Designing a Minibinder Against Sporulation Protein YqfC

A site made largely of β-strands poses two chemical problems. Its exposed backbone needs hydrogen-bond partners to replace the water that binding removes, and its nonpolar side chains need a cover of complementary shape. Sporulation protein YqfC, from Eubacteriales, presented such a site to an 81-residue minibinder, which met it with its third strand, the preceding loop and its second helix. All structures and binding outcomes described here were predicted from models of the interface, and none was measured.

Target sequence: MKKNKTKNILIKSIKKGLTEGIELPNEIVLNIPLITIIGKNKIVIENFKNIVQYSNENIKVNTSCGIFEIVGKSLFLKELNKNKILIKGILKQFEFM

Starting binder: DLRFKYNLGFVTIEFRSSPDGEPPFNVILNPNLKLSPKEKKKVLKKARKAVKKFIKEGDLSDDEIEALEQIIEFLDFLIAQ

Modelled complex:
Amino acid sequence: MKKNKTKNILIKSIKKGLTEGIELPNEIVLNIPLITIIGKNKIVIENFKNIVQYSNENIKVNTSCGIFEIVGKSLFLKELNKNKILIKGILKQFEFM
Amino acid sequence: DLRFKYNLGFVTIEFRSSPDGEPPFNVILNPNLKLSPKEKKKVLKKARKAVKKFIKEGDLSDDEIEALEQIIEFLDFLIAQ
């Protein structure tokens, strides 16, 4: 069992408050990827670092939380703005690698 | 089927013809290369030029042109970053 009783409890409380509240610095909040899945045919990714792979069946997006992989068919990637992309297609699977 | 492969280190592009369904393409980026933003843009522009030349010189179906234009749109997105 991982045990950092006093330090772990304090750090967990601070991180939970920062994640749920508006006390987080904008830079930290903007650095964390926001991934929105709409039905079975759209994924919007905000605050990604860069794209690693783009094909009709596989898209890999590097983020602060790791590489996010989308597997599907007829995948199409469109930029919505500088930090926001839209992935459309038949979505089969997605996961952080 | 018609094949295009262009490897510039930072970016690798593959494109294949498919008699049934969507022409397969794959663009791979190597984020571990230590290139400046200017050097990355230069390589991406070179890749874009090669894809545009392939479209102009190829005997391509409408589906194949659409897939290659998807690659160009993606390269333009990368260049604008």
């Amino acid at each position: 069992m991982k045990k950092n009783k006093t330090k772990n409890i304090l750090i967990k409380s601070i991180k939970k408050g920062l994640t749920e509240g508006i006390e987080l610095p904008n830079e930290i909040v903007l650095n964390i990827p926001l991934i929105t899945i709409i039905g079975k045919n759209k994924i919007v990714i905000e605050n990604f670092k860069n794209i690693v792979q783009y094909s009709n069946e596989n898209i890999k997006v590097n983020t602060s939380c790791g590489i996010f992989e989308i597997v599907g068919k007829s995948l199409f990637l469109k930029e919505l703005n500088k930090n926001k992309i839209l992935i459309k297609g038949i979505l089969k699977q997605f996961e952080f690698m | 089927d018609l094949r295009f492969k262009y490897n510039l280190g930072f970016v690798t592009i593959e494109f294949r013809s498919s008699p049934d369904g969507e022409p397969p393409f794959n663009v791979i980026l190597n984020p571990n290369l230590k290139l400046s933003p200017k050097e990355k843009k230069k390589v991406l522009k070179k890749a874009r030029k090669a894809v545009k030349k392939f479209i102009k010189e190829g005997d391509l179906s409408d589906d194949e042109i659409e897939a290659l234009e998807q690659i160009i749109e993606f390269l333009d997105f990368l260049i604008a970053q």

Each variant was made by mutating the best binder so far, called the reference, and was then compared with it. The starting binder was the first reference.

1. Phe74Tyr added a hydroxyl to a ring on the second helix that lay against target Ile51, Tyr54 and Leu77. The binder was now predicted to bind far less readily. No reliable arrangement of the complex emerged, so the reason could only be inferred: a hydroxyl is costly to bury among nonpolar groups unless it finds a partner.

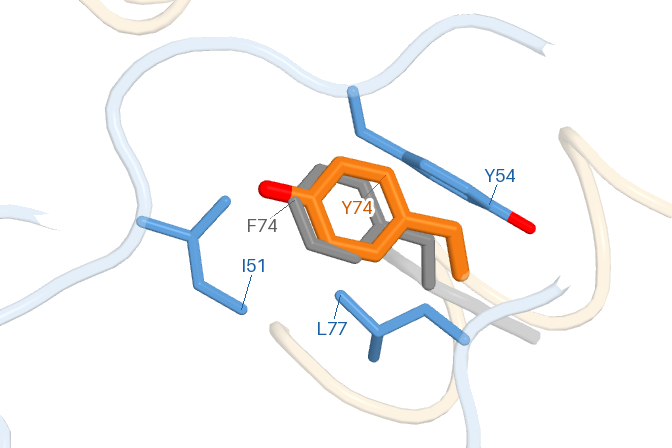
Phe74Tyr is shown with the old side chain in gray, the new one in orange, and target Ile51, Tyr54 and Leu77 in blue. Dashes in these pictures mark polar contacts in a single prediction; the text goes by what most predictions agree on, which may be fewer bonds.

2. Phe25Met replaced a third-strand ring that rested on target Tyr54, Ser55 and Asn56. This variant underperformed the reference in predicted binding. Methionine reached the same residues and added a hydrogen bond between its backbone and that of target Asn56, while binder Asn26 stopped packing against target Gln53. A flexible chain probably covered this surface less well than a flat, rigid ring.

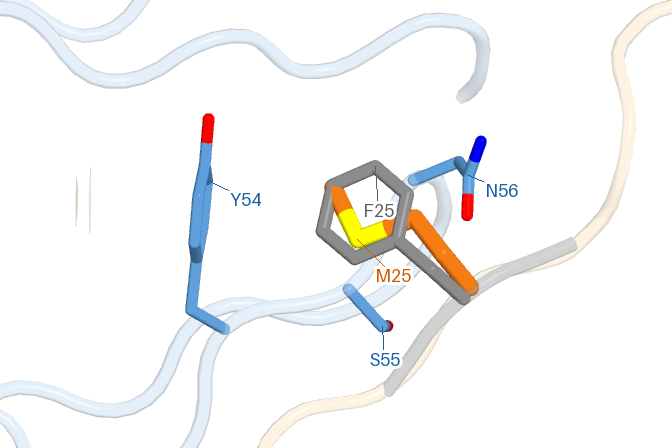
Phe25Met is shown beside target Tyr54, Ser55 and Asn56.

3. Phe25Met was combined with Leu29Phe. Phe25 covered target residues 54 to 56, while Leu29, farther along the strand, touched target Ile51 and Val52 and paired with the Val52 backbone. The modelled interaction was far weaker than that of the reference, and the binder could not be placed with confidence. Since Phe25Met alone had cost less, the bulky ring at position 29 probably added to the damage.

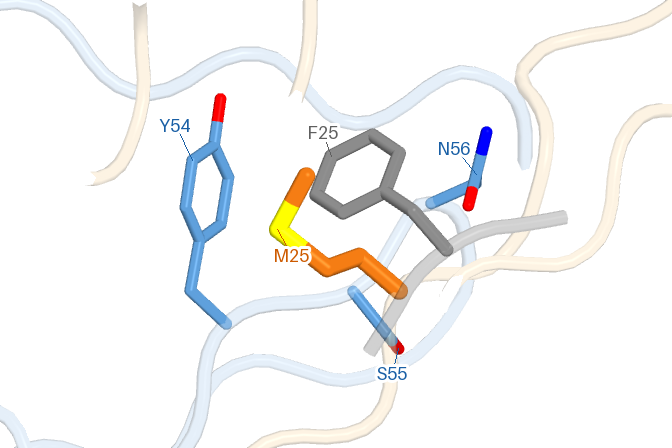
Phe25Met is shown near target Tyr54, Ser55 and Asn56, with the variant overlaid on the reference pose.

4. Leu29Ile moved the branch point of the side chain that touched target Ile51 and Val52. The prediction was a probable loss in affinity. Backbone pairing with target Val52 survived, but the side-chain packing did not. Binder Gln70 also lost its hydrogen bonds to the target, and binder Asn26 its packing on target Gln53, suggesting that the binder sat differently.

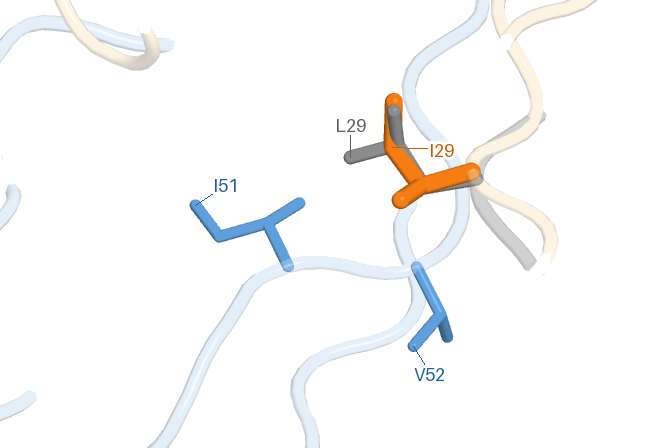
Leu29Ile is shown beside target Ile51 and Val52.

5. Val27Ile and Phe77Leu were made together. Val27, in the third strand, paired with the backbone of target Tyr54, and Phe77, on the second helix, touched target Phe48, Glu79 and Ile85. The binder was expected to bind far less readily, and no dependable model of the complex resulted. Crowding along the strand or loss of ring surface could have been responsible, but the two could not be separated.

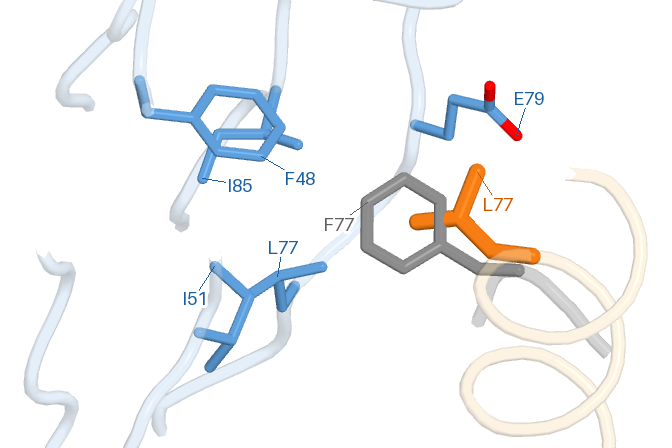
Phe77Leu is shown near target Phe48, Ile51, Leu77, Glu79 and Ile85, with the variant overlaid on the reference pose.

6. Gln70Arg altered a second-helix residue that hydrogen-bonded to target Tyr54 and the backbone of target Leu75, and leaned on target Phe76. This variant outperformed the reference in computed binding and replaced it. Arginine kept only the Phe76 contact. Binder Phe77 left target Glu79 and gained target Leu80 and Asn81, while binder Asn26 lost its packing on target Gln53. Arginine's long, cationic side chain suits an aromatic neighbor, and this or the repacking along the helix may have outweighed the lost hydrogen bonds.

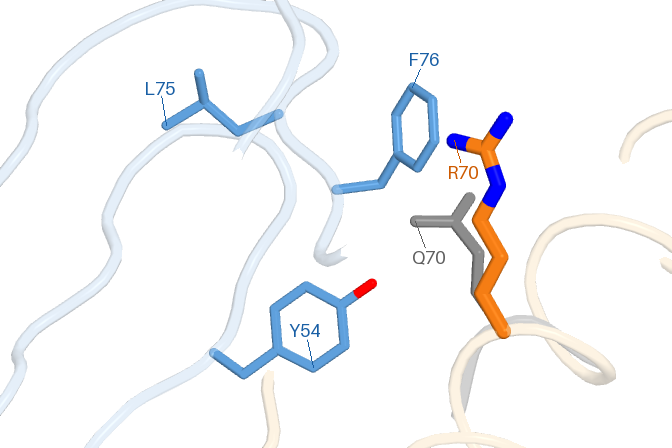
Gln70Arg is shown beside target Tyr54, Leu75 and Phe76.

7. Leu29Ile was paired with Glu73Phe. In the current reference, Leu29 retained only its backbone pairing with target Val52, and Glu73, on the second helix, had no consistent target contact. The predicted interaction was stronger, and both mutations entered the reference. Phe73 lay against target Leu77 and Leu80, and Ile29 packed against target Val52, although binder Ile28 lost contact with target Gln53. Covering the leucines with a ring was a plausible source of the gain, but neither mutation was tested alone in this background.

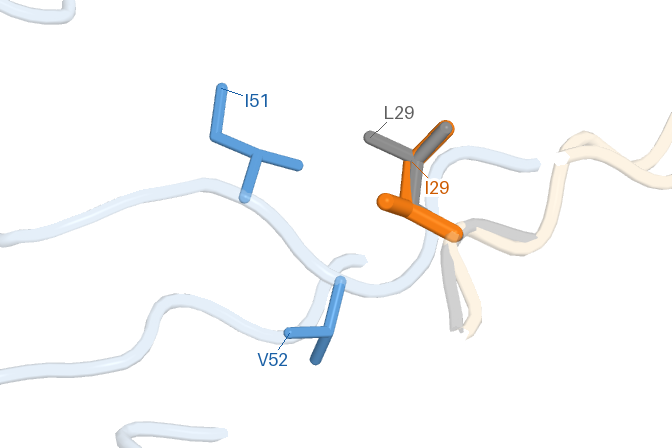
Leu29Ile is shown with target Ile51 and Val52.

8. Gly58Gln added a side chain at a loop position that had no lasting contact with the target. The calculation indicated a probable gain in affinity, and the variant became the reference. Glutamine did not engage the target either, so the contacts left the gain unexplained.

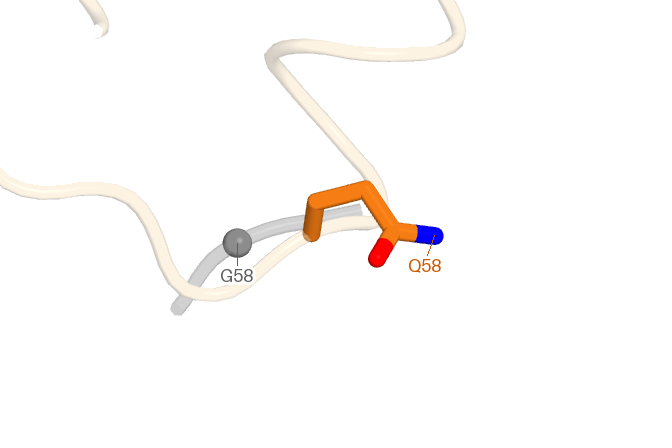
Gly58Gln is shown with no target residue close enough to draw.

9. Phe77Tyr added a hydroxyl to the helix ring that now rested on target Leu80 and Asn81. The binder was predicted to bind about as before, and Phe77 was retained. Tyrosine touched the same residues, which suggested that the shared ring did the packing and that the hydroxyl had room here.

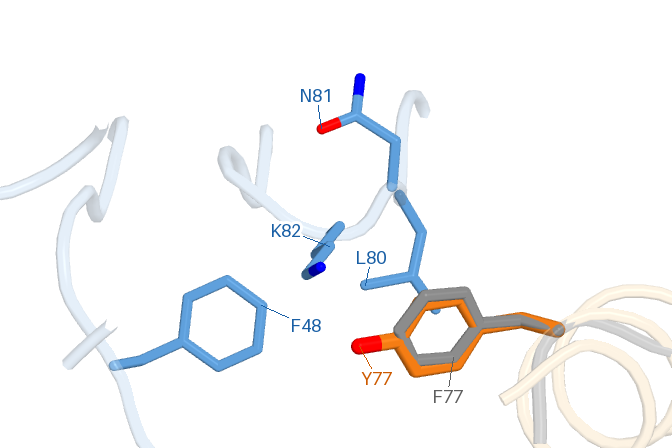
Phe77Tyr is shown beside target Phe48, Leu80, Asn81 and Lys82.

10. Glu22Ala shortened a loop residue that both hydrogen-bonded to and packed against target Asn56 and Ser74. In the model, this variant bound less well than the reference. Alanine only grazed Asn56. The likely cause was removal of the carboxylate, a good acceptor for hydrogen bonds from amide and hydroxyl groups.

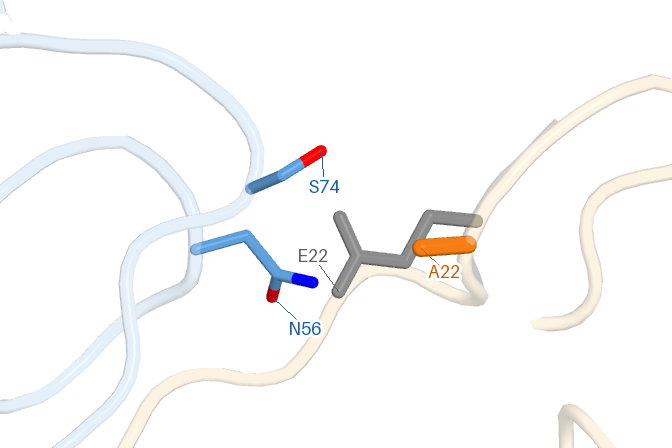
Glu22Ala is shown beside target Asn56 and Ser74.

11. Phe10Tyr changed a loop residue with no regular target contact. The computed interaction roughly matched that of the reference, which was kept. Tyrosine likewise stayed out of the interface, so its hydroxyl presumably had little to act on.

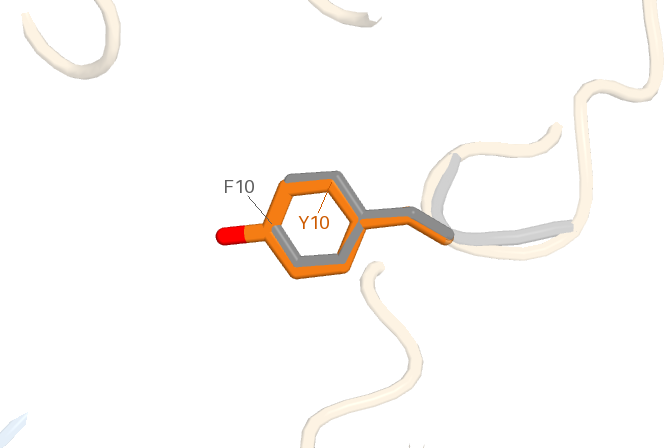
Phe10Tyr is shown with no target residue within drawing range.

12. Phe25Leu put a branched aliphatic group in place of the strand ring covering target Tyr54, Ser55 and Asn56. The prediction pointed to a large loss in affinity. Leucine kept the backbone hydrogen bond to Asn56 but packed only against Tyr54 and Ser55. Packing was also lost between binder Glu22 and target Asn56 and between binder Phe73 and target Leu77, while binder Pro31 met target Val52. Leucine probably lacked the ring's reach, with effects that spread across the interface.

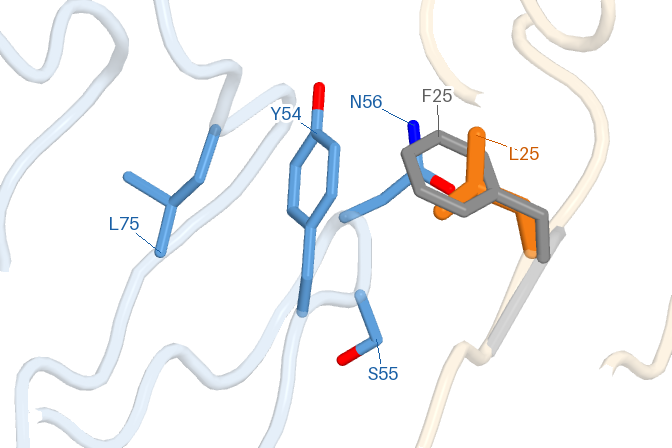
Phe25Leu is shown beside target Tyr54, Ser55, Asn56 and Leu75.

13. Phe74Leu made the same exchange on the helix, where the ring now touched target Ile51, Tyr54, Leu77 and Leu80. The binder was expected to bind much as before, and Phe74 was kept. Leucine held on to Tyr54 and Leu77, and binder Phe73 gained contact with target Glu79. Taken with Phe74Tyr, this suggested that the position needed nonpolar character more than aromaticity.

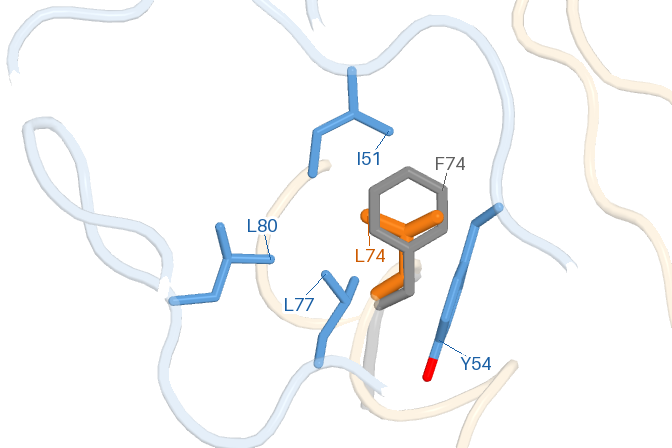
Phe74Leu is shown beside target Ile51, Tyr54, Leu77 and Leu80.

14. Asp20Gly removed a charged loop side chain that made no persistent contact with the target. This variant was about level with the reference in predicted binding and was not carried forward. Glycine gained no contact, and neither the lost charge nor the added flexibility seemed to matter much.

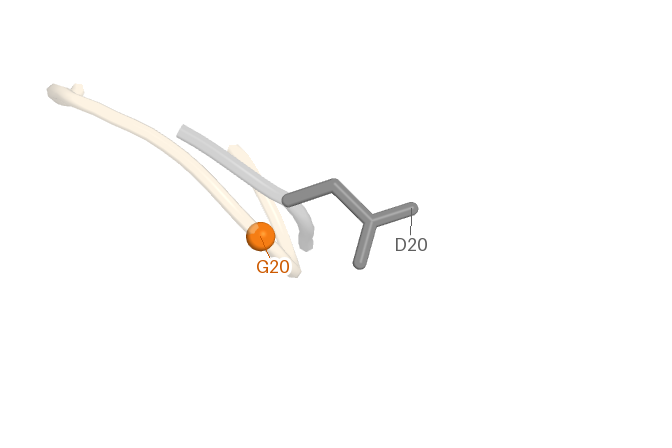
Asp20Gly is shown with no target residue near enough to include.

15. Glu22His and Phe25Trp changed the loop residue that bonded to target Asn56 and Ser74 and the strand ring that covered target residues 54 to 56. The modelled interaction was far weaker than that of the reference. Histidine merely brushed Asn56 and Ser74, whereas tryptophan preserved phenylalanine's contacts. The missing hydrogen bonds probably contributed, as with Glu22Ala, but a penalty from the larger ring could not be excluded.

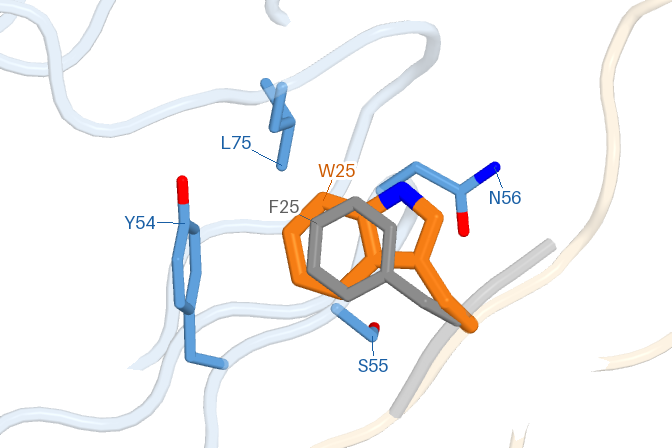
Phe25Trp is shown beside target Tyr54, Ser55, Asn56 and Leu75.

16. Val27Ala and Arg70His altered the strand residue paired with target Tyr54 and the helix residue lying against target Phe76. The computed result was a large probable loss in affinity. Ala27 kept the backbone pairing and His70 touched both Tyr54 and Phe76, but binder Phe74 lost target Leu80. Alanine's lower preference for strands and histidine's shorter, mostly neutral side chain were both possible causes, and neither was isolated.

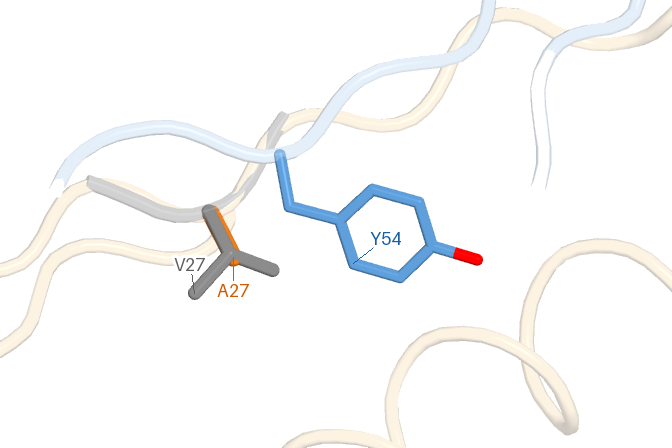
Val27Ala is shown beside target Tyr54.

17. Phe73Tyr added a hydroxyl to the helix ring covering target Leu77 and Leu80. The binder was predicted to bind about as readily as before, and the reference stood. Tyrosine still packed against Leu80 and formed a hydrogen bond to its backbone, but no longer touched Leu77. The polar gain may have balanced the nonpolar loss.

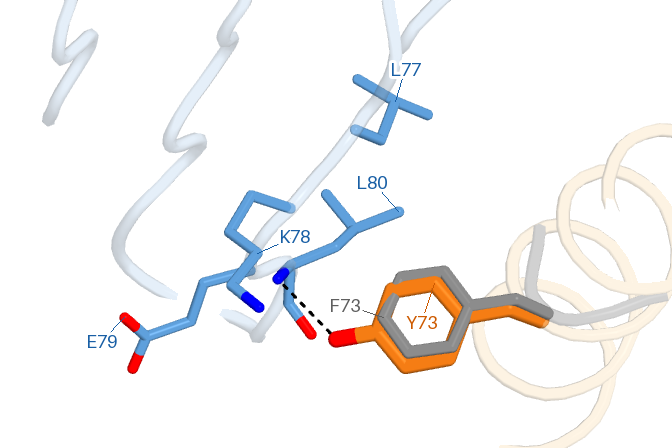
Phe73Tyr is shown beside target Leu77, Lys78, Glu79 and Leu80.

The best design was variant 8, which carried Leu29Ile, Gly58Gln, Gln70Arg and Glu73Phe. It was predicted to bind far better than the starting binder, and its interface was modelled with confidence.

Final binder: DLRFKYNLGFVTIEFRSSPDGEPPFNVIINPNLKLSPKEKKKVLKKARKAVKKFIKEQDLSDDEIEALERIIFFLDFLIAQ

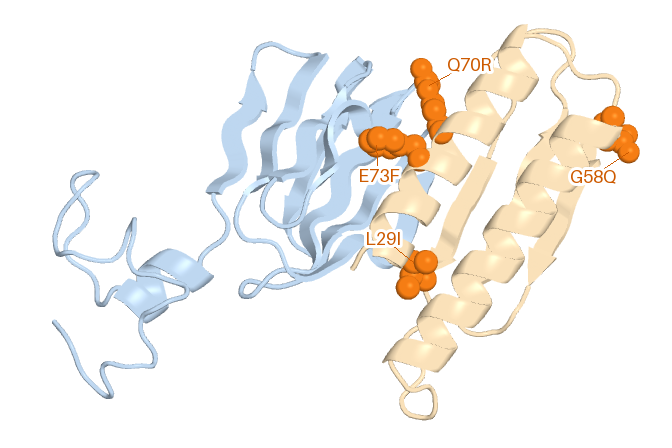
The final complex is shown with the target in pale blue, the binder in pale orange and the side chains that differ from the start as orange spheres.

The predictions favored a binder whose strand paired, through positions 27 and 29, with the backbones of target Tyr54 and Val52. Valine served at 27, although alternatives were tried only alongside other mutations. Isoleucine at 29 was unfavorable alone in the starting binder but belonged to a favorable pair later. Near target Asn56, the models preferred a hydrogen-bonding glutamate at binder position 22 and phenylalanine at 25.

On the binder's helix, they favored arginine at 70 against target Phe76, a nonpolar phenylalanine or leucine at 74 against target Tyr54 and Leu77, and rings at 73 and 77 over target Leu80, where phenylalanine and tyrosine did about equally well. Glutamine was preferred to glycine at binder position 58 for no evident interfacial reason. The changes to avoid, on these predictions, were a hydroxyl at 74, methionine or leucine at 25, loss of the glutamate at 22 and probably a bulky ring at 29.